Scientist: The target is a bacterial cyclic nucleotide-binding domain-containing protein: MDIAILKRIPLFEGLNSTQLAKVAGITVERVCRKGEKIFAEGDAGYEFFVIVEGRVRISKHVPGIGEEALAILEPGSYFGEMALVDDTPRSADAIAHTDCLLRVIKRDELDGLMFTDKDIAYTLLWTFVRTLAVRLRETNDKIKAFFAMAARF

The starting minibinder is: GSDLDDVVDAIVRKIREALRNPDFSDREVLRYILRLQHMHERLEEAFEFVPAVFRRVVEDDDDDDDDDDSPSEILEEAERIYEEELREILSS

Predicted complex (target, then binder):
Amino acid sequence: MDIAILKRIPLFEGLNSTQLAKVAGITVERVCRKGEKIFAEGDAGYEFFVIVEGRVRISKHVPGIGEEALAILEPGSYFGEMALVDDTPRSADAIAHTDCLLRVIKRDELDGLMFTDKDIAYTLLWTFVRTLAVRLRETNDKIKAFFAMAARF
Amino acid sequence: GSDLDDVVDAIVRKIREALRNPDFSDREVLRYILRLQHMHERLEEAFEFVPAVFRRVVEDDDDDDDDDDSPSEILEEAERIYEEELREILSS
């Protein structure tokens, strides 16, 4: 596995070469063709995914409307991270929007790594927190901007 | 400066404090991360209703009902619904 590719992924940015090698050791590659469902809403899921190439569409089926895209994720993004925190079923579909190259990490292996290497645990967990906090604020700002724009008319 | 920003800052601060403990609990930190993710999912779901309300404003030309709100009143109602949902999210 090429460690240099992992270093370019924002989630792993704070890890040194020795730490990246440990992460690479628990990561497997998955190739997906455009349209392939990576997982479905309602599936049991214990895997977390990092996008190396291509784009992934996160969507839900809305009764009466059909598929509703929640996000289109770019290389360097990750998804399925809820597998790290609980046993709840997948909350949305993840579909290859283009041909994709993914890195897959199983919860059990990540838990083991974080238990034995607290510096890795600190770095990964802190990056998760910052990413989610940014994402949450951006979504709220987008909604407020919509209402501010609409009020002008 | 919003209530959401304050809650997010408080959660992030608690996580940072927890992480400074050399024996920090991965599970404790992950629970706070789960809370942030849940808030984001609910916020996205609350916003999904906004286009439908706006569509009623634009498309409501042929209405036999006696209660037509002005476009600005309908948008104000949509914003009120969003703010109410946000308030519920922040209080959970």

All structures and effects here come from computation, not from experiment.

Scientist: The binder's Asp61, in helix 2, has no steady target contact. Real talk, is Asp61→Leu bad news for binding?

Colleague: Yes, predicted binding suffers. Leucine finds no partner either, while the binder's Phe24 loses the target's Ala121, Tyr122 and Leu125. The effect may be indirect, and the starting design remains the current lead.

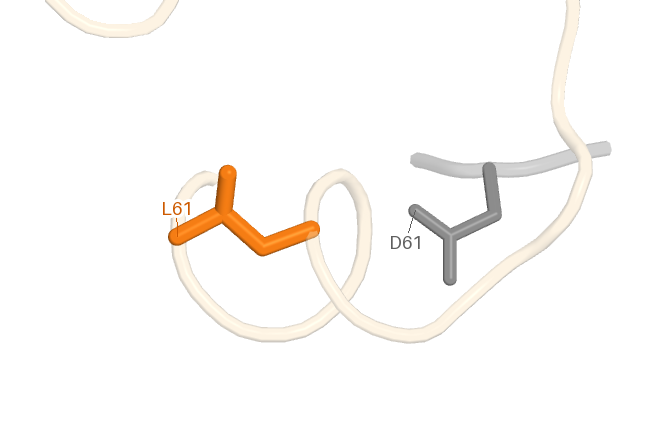
Asp61→Leu, with the old binder overlaid on the new pose and no target residue nearby; close-ups show old side chains gray, new ones orange and target residues blue. Each close-up shows one of several predicted models, with close polar atoms joined by dashes; the description keeps to bonds found in a majority of the models.

Scientist: The binder's Ile33 rests against the target's Val85, Leu125 and Val129. In what direction, if any, would Ile33→Val move binding?

Colleague: Downward, by prediction. Valine gives up all three and touches the target's Phe128 instead. One carbon shorter, it probably fills this hydrophobic patch less well.

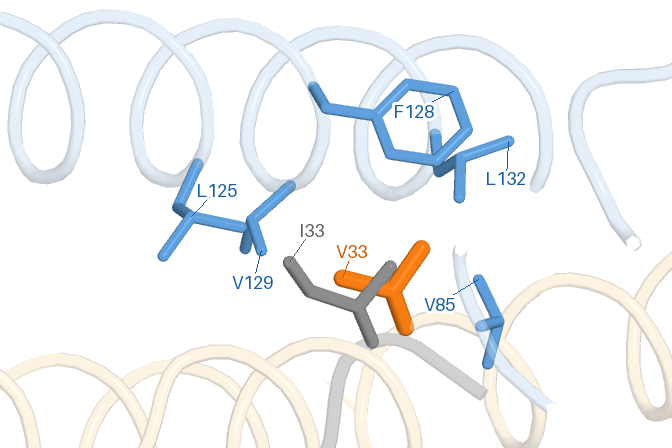
Ile33→Val beside the target's Val85, Leu125, Phe128 and Val129.

Scientist: Glu85, in the binder's helix 3, makes no lasting target contact. After Glu85→Ala, how well does it bind?

Colleague: About as well as before, the model says. Alanine doesn't reach the target either, so this side chain seems to matter little. The current lead is unchanged.

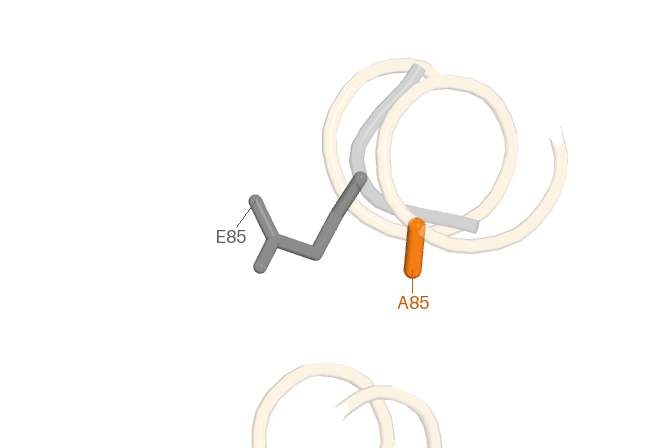
Glu85→Ala, with no target residue close enough to draw.

Scientist: The binder's Phe24 lies against the target's Lys118, Ala121, Tyr122 and Leu125, Leu30 against Val85 and Leu125, and Ala78 against Phe147. Are Phe24→Trp, Leu30→Lys and Ala78→Met bad news?

Colleague: No, good news: predicted binding rises, and this mutant becomes the current lead. Trp24 keeps the same partners with a larger ring system, and Met78 meets the target's Ile143. Lys30 preserves leucine's packing and adds a salt bridge to the target's Asp111. Lysine's greasy stem and charged tip plausibly suit the edge of a hydrophobic patch, though any of the swaps could be responsible.

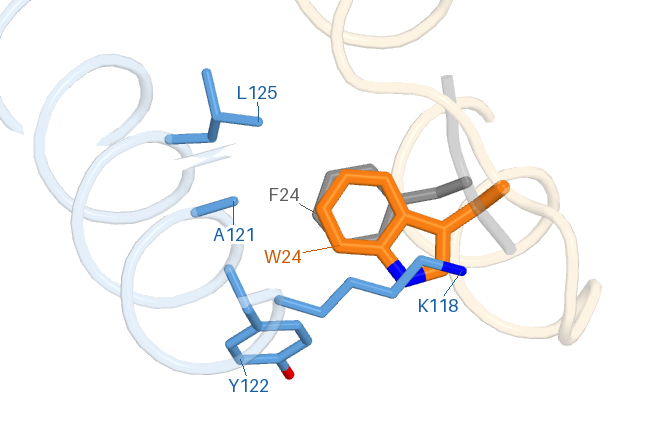
Phe24→Trp among the target's Lys118, Ala121, Tyr122 and Leu125.

Scientist: The binder's Leu4 touches the target's Leu136, Arg137 and Asn140, and Leu19 touches Tyr122 and Trp126. Asp23 grazes Lys118, while Ile33 contacts Val85, Leu125, Phe128 and Val129. Which way would Leu4→Ile, Leu19→Asn, Asp23→Glu and Ile33→Val move binding?

Colleague: Sharply downward in the prediction, with no reliable placement on the target. Val33 already hurts alone, and polar Asn19 probably sits poorly against aromatic rings, but there are no trustworthy contacts to check.

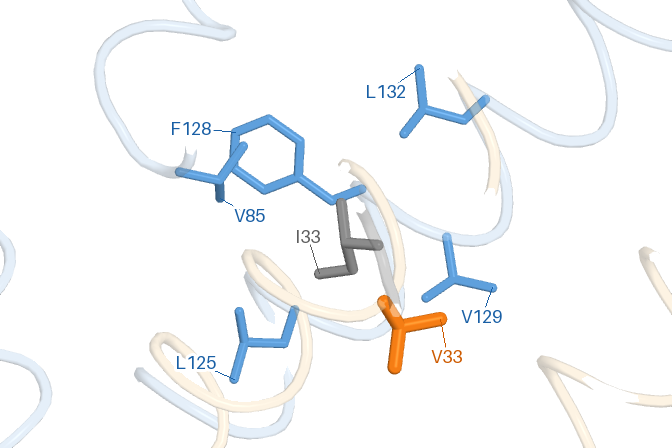
Ile33→Val, overlaid on the earlier pose, near the target's Val85, Leu125, Phe128 and Val129.

Scientist: Besides Leu4 on the target's Leu136, Arg137 and Asn140, the binder has Val29 on Leu125, and Leu36 on Val129, Leu132 and Leu136. How well does it bind after Leu4→Asp, Val29→Tyr and Leu36→Val?

Colleague: Probably far less well; the model cannot settle on a complex. A charge beside the target's Leu136, crowding at binder position 29 or a gap at 36 could each contribute.

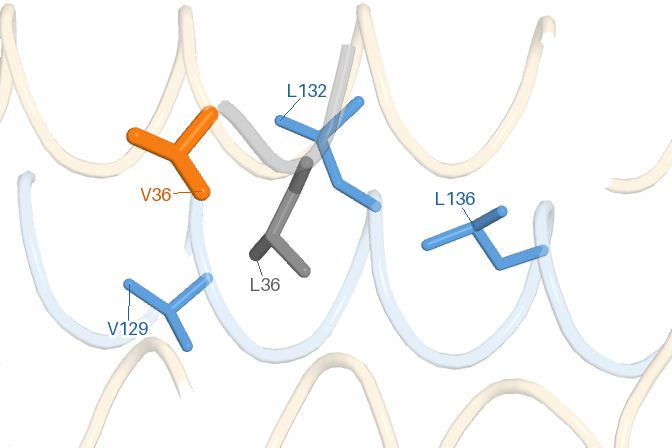
Leu36→Val, overlaid on the earlier pose, near the target's Val129, Leu132 and Leu136.

Scientist: The binder's Asp26 sits near the target's like-charged Asp111. Leu34 touches the target's Val85 and Asp86, Phe54 touches Phe146 and Ala150, and Pro71 touches Phe147. Do Asp26→Ile, Leu34→Arg, Phe54→Tyr and Pro71→Arg spell trouble?

Colleague: No, predicted binding improves, and all four enter the current lead. Ile26 trades likely repulsion for packing against the target's Met114, Ala121 and Leu125. Arg34 and Arg71 hydrogen-bond to the target's backbone at Val85 and Phe153 respectively, while Tyr54 keeps its neighbors. Removing a charge clash and adding hydrogen bonds could both help.

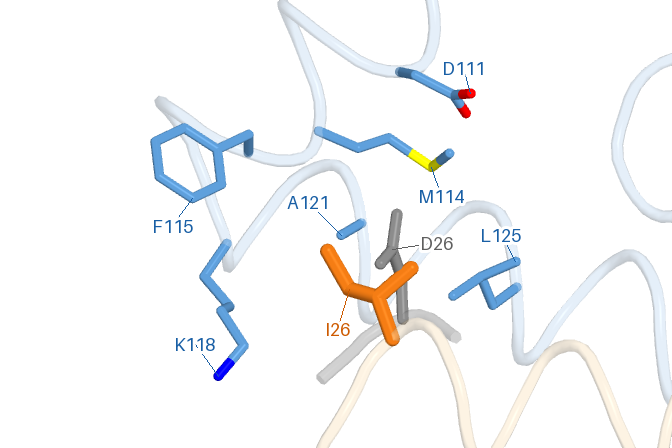
Asp26→Ile near the target's Asp111, Met114, Ala121 and Leu125.

Scientist: The binder's Val12 leans on the target's Trp126, Glu48 brushes Lys60 and Val62, and Asp68 has no steady partner. Where would Val12→Asp, Glu48→Asp and Asp68→Ala take binding?

Colleague: Steeply down, as modelled. Asp12 hardly meets the target's Trp126, positions 48 and 68 make no steady contact, and the binder's Phe47 loses the target's Phe146 and Phe147. The leading suspect is Asp12, since burying a carboxylate against a hydrophobic surface is costly.

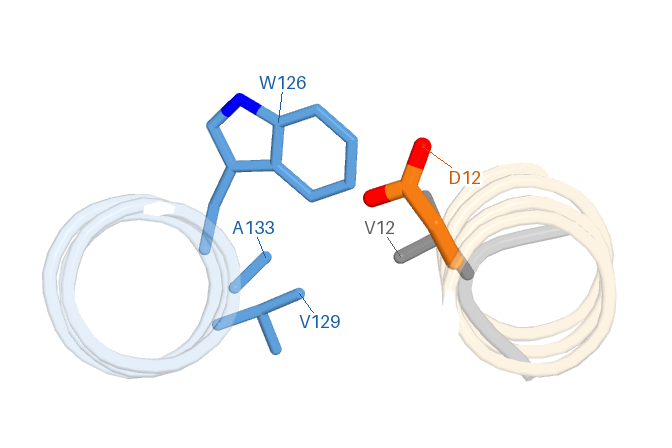
Val12→Asp facing the target's Trp126, Val129 and Ala133.

Scientist: The binder's Leu4 contacts the target's Leu136 and Asn140, Gln37 contacts Met82 and Leu132, and Phe47 contacts Ile143, Phe146 and Phe147. After Leu4→Ile, Gln37→Lys and Phe47→Ala, how does it bind?

Colleague: Probably about as well as before, so the current lead stays. Ile4 keeps both partners. Lys37 gains a salt bridge to the target's Asp86 and a hydrogen bond to Thr88, whereas Ala47 retains only Ile143. Polar gains may offset lost aromatic packing.

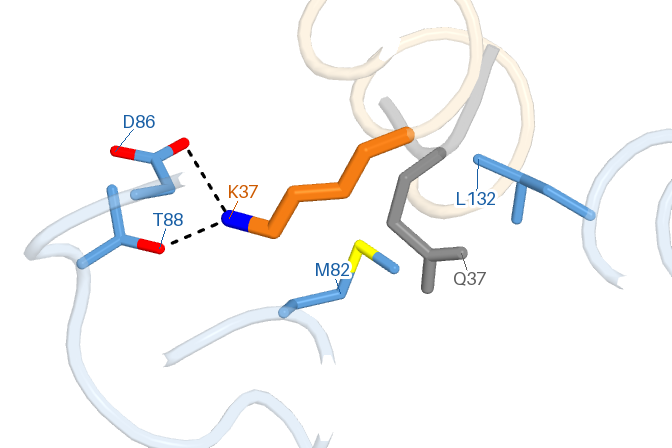
Gln37→Lys near the target's Met82, Asp86, Thr88 and Leu132.

Scientist: The binder's Tyr54 sits against the target's Phe146 and Ala150. Is Tyr54→Trp bad news?

Colleague: No, computed binding rises, making this mutant the current lead. Tryptophan keeps both partners and probably covers them more fully. The binder's Pro51 also picks up the target's Phe146, and Leu75 adds Phe147 and Ala151, suggesting a snugger fit.

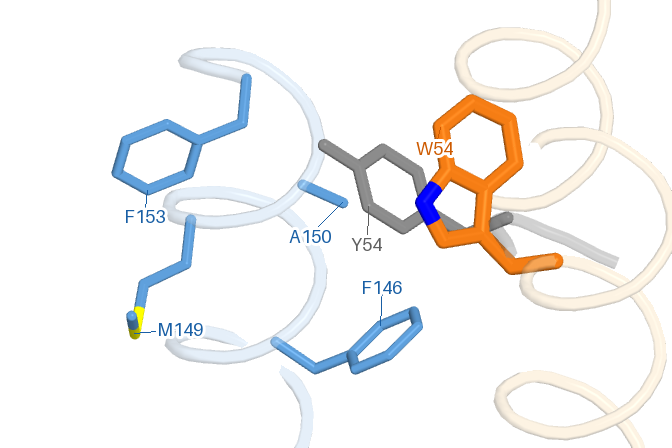
Tyr54→Trp beside the target's Phe146, Met149, Ala150 and Phe153.

Scientist: The binder's Leu19 touches the target's Tyr122 and Trp126, and Gln37 touches Met82 and Leu132. His40 lies against Arg135, Leu136 and Thr139, hydrogen-bonding to that threonine. In what direction would Leu19→Phe, Gln37→Lys and His40→Glu move binding?

Colleague: Downward, the prediction says. Phe19 keeps its partners. Glu40 forms a salt bridge with the target's Arg135 but loses Thr139, and Lys37 now sits near that same positive arginine. Those costs may outweigh the bridge.

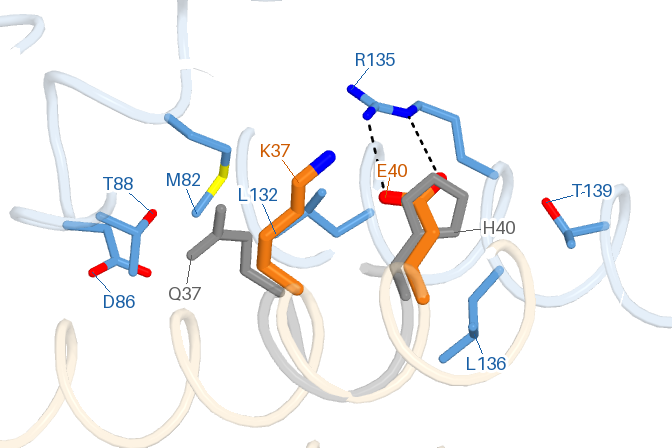
His40→Glu and Gln37→Lys around the target's Met82, Leu132, Arg135 and Thr139.

Scientist: The binder's Arg16 and Leu19 both touch the target's Trp126, with Leu19 also on Tyr122. Leu43 meets Thr139, Asn140 and Ile143, and Glu83 forms a salt bridge with Lys144. How is binding after Arg16→Lys, Leu19→Lys, Leu43→Tyr and Glu83→Leu?

Colleague: Probably much weaker, and no dependable pose emerges. Leu83 cannot form that bridge, Lys19 brings charge to an aromatic patch, and Tyr43 may be too bulky. Their shares can't be separated.

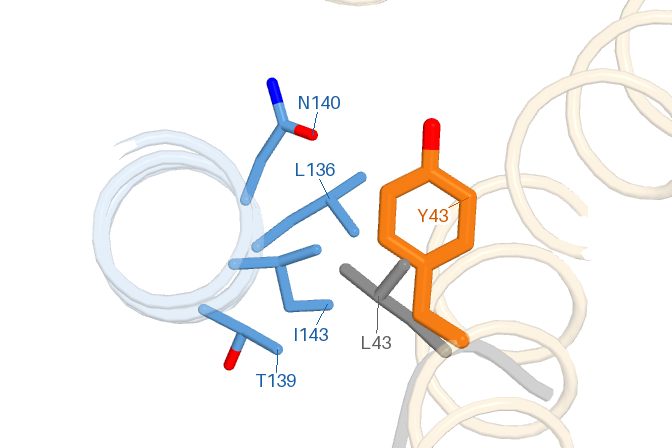
Leu43→Tyr, overlaid on the earlier pose, near the target's Leu136, Thr139, Asn140 and Ile143.

Scientist: The binder's Asp5 and Asp9 form salt bridges with the target's Arg137, as Lys30 does with Asp111, and Glu79 touches Phe147. Real talk, are Asp5→Phe, Asp9→Val, Lys30→Glu and Glu79→Asp bad news?

Colleague: Yes, predicted binding suffers badly. Phe5, Val9 and Asp79 lack steady contacts, and Glu30 puts negative charge beside the target's Asp111. Losing those bridges while adding repulsion likely explains the drop.

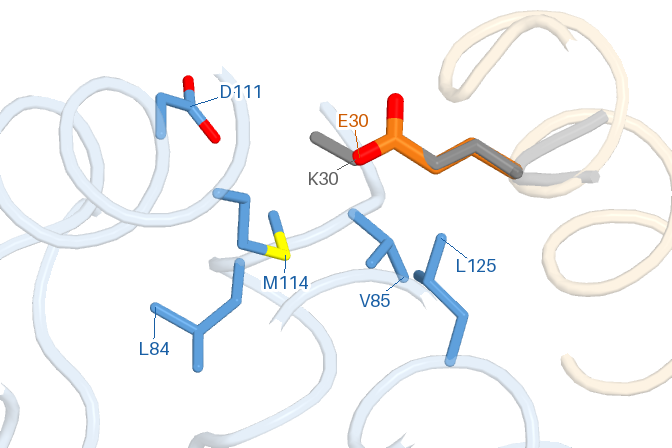
Lys30→Glu near the target's Leu84, Val85 and Asp111.

Scientist: The binder's Asp5 pairs with the target's Arg137, Trp54 covers Phe146 and Ala150, and Val57 has no steady contact. Which way would Asp5→Asn, Trp54→Tyr and Val57→Gly push binding?

Colleague: Downward, by prediction. Asn5 touches the target's Arg137 without a salt bridge. Tyr54 adds the target's Met149 but reverses a favorable swap, and glycine may loosen the binder's helix.

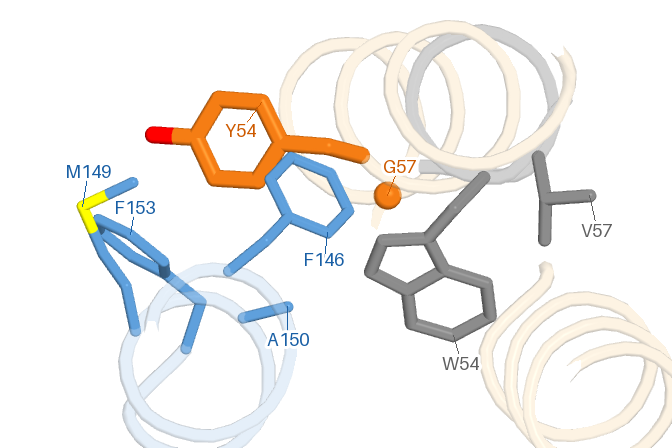
Trp54→Tyr and Val57→Gly, with the old binder overlaid on the new pose, near the target's Phe146, Met149 and Ala150.

Scientist: The binder's Gln37 meets the target's Met82 and Leu132, and His40 meets Arg135, Leu136 and Thr139. Phe49 touches Val62, and Leu75 touches Phe147, Ala150 and Ala151. How well does it bind after Gln37→Lys, His40→Asp, Phe49→Arg and Leu75→Gln?

Colleague: Probably less well. Lys37 and Asp40 form salt bridges with the target's Asp86 and Arg135 respectively. But Asp40 loses Thr139, Arg49 has no steady partner, and Gln75 only skims Ala151. The bridges apparently don't repay the lost packing.

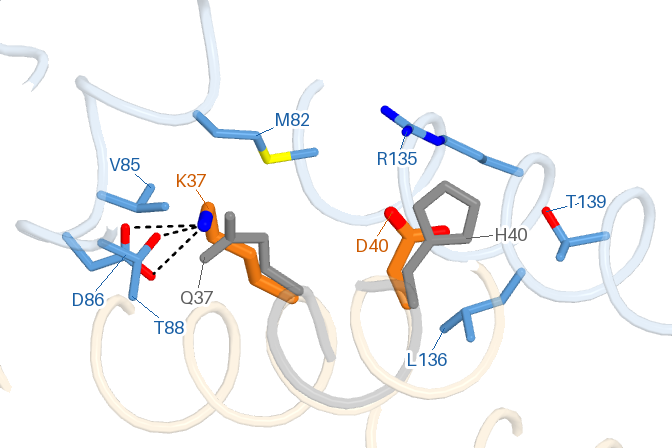
Gln37→Lys and His40→Asp near the target's Asp86, Thr88, Arg135 and Thr139.

Scientist: The binder's His40 packs against the target's Arg135, Leu136 and Thr139, with a hydrogen bond to Thr139. Is His40→Glu alone bad news?

Colleague: Yes, predicted binding falls. Glutamate keeps the hydrogen bond and touches the target's Arg135 and Leu136, but makes no salt bridge here and no longer packs against Thr139. Histidine's ring seems to fit better than an acid, consistent with the other mutants at this position.

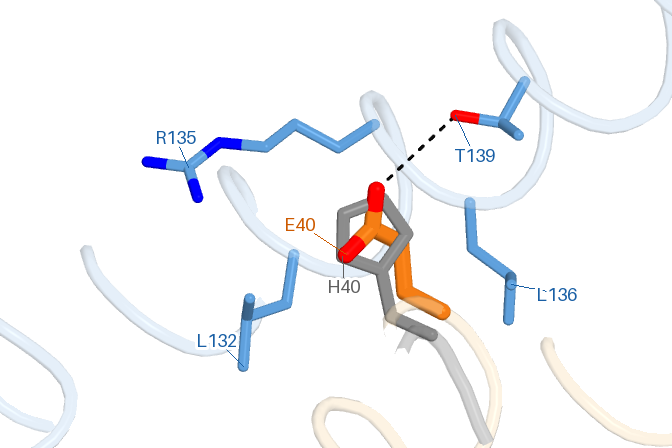
His40→Glu beside the target's Leu132, Arg135, Leu136 and Thr139.

Scientist: Which design comes out best overall?

Colleague: The current lead, with a confidently modelled interface and far better predicted binding than the start. It carries Phe24→Trp, Asp26→Ile, Leu30→Lys, Leu34→Arg, Phe54→Trp by way of tyrosine, Pro71→Arg and Ala78→Met.

Its sequence is: GSDLDDVVDAIVRKIREALRNPDWSIREVKRYIRRLQHMHERLEEAFEFVPAVWRRVVEDDDDDDDDDDSRSEILEEMERIYEEELREILSS

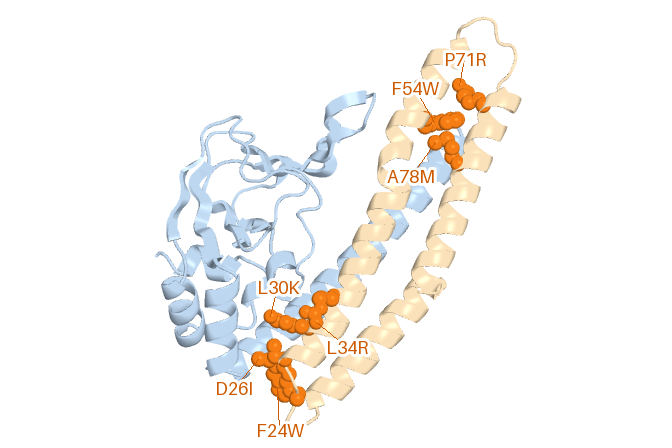
The final complex, with the target pale blue, the binder pale orange and side chains that differ from the start as orange spheres.

Scientist: So what does this target want from a binder?

Colleague: The predictions favor hydrophobic coverage along the target's helical surface from Tyr122 to Ala151. On the binder, that means Val12, Leu19, Trp24, Ile26, Ile33, Leu36, Leu43 and Leu75, plus tryptophan at 54 against the target's Phe146. They also favor the binder's His40 at the target's Thr139, and matched charges around the edges: binder Asp5 and Asp9 for target Arg137, Lys30 for Asp111, and Glu83 for Lys144. The binder's Arg34 adds a hydrogen bond to the target's backbone.

The best single-swap evidence is for binder positions 33, 40 and 54; the other preferences are inferred from contacts and combined swaps. The predictions argue against shrinking Ile33, putting acids at 12 or 40 or near the target's Asp111, and making hydrophobic contact residues polar. Even a residue with no steady contact, such as the binder's Asp61, may not be free to change.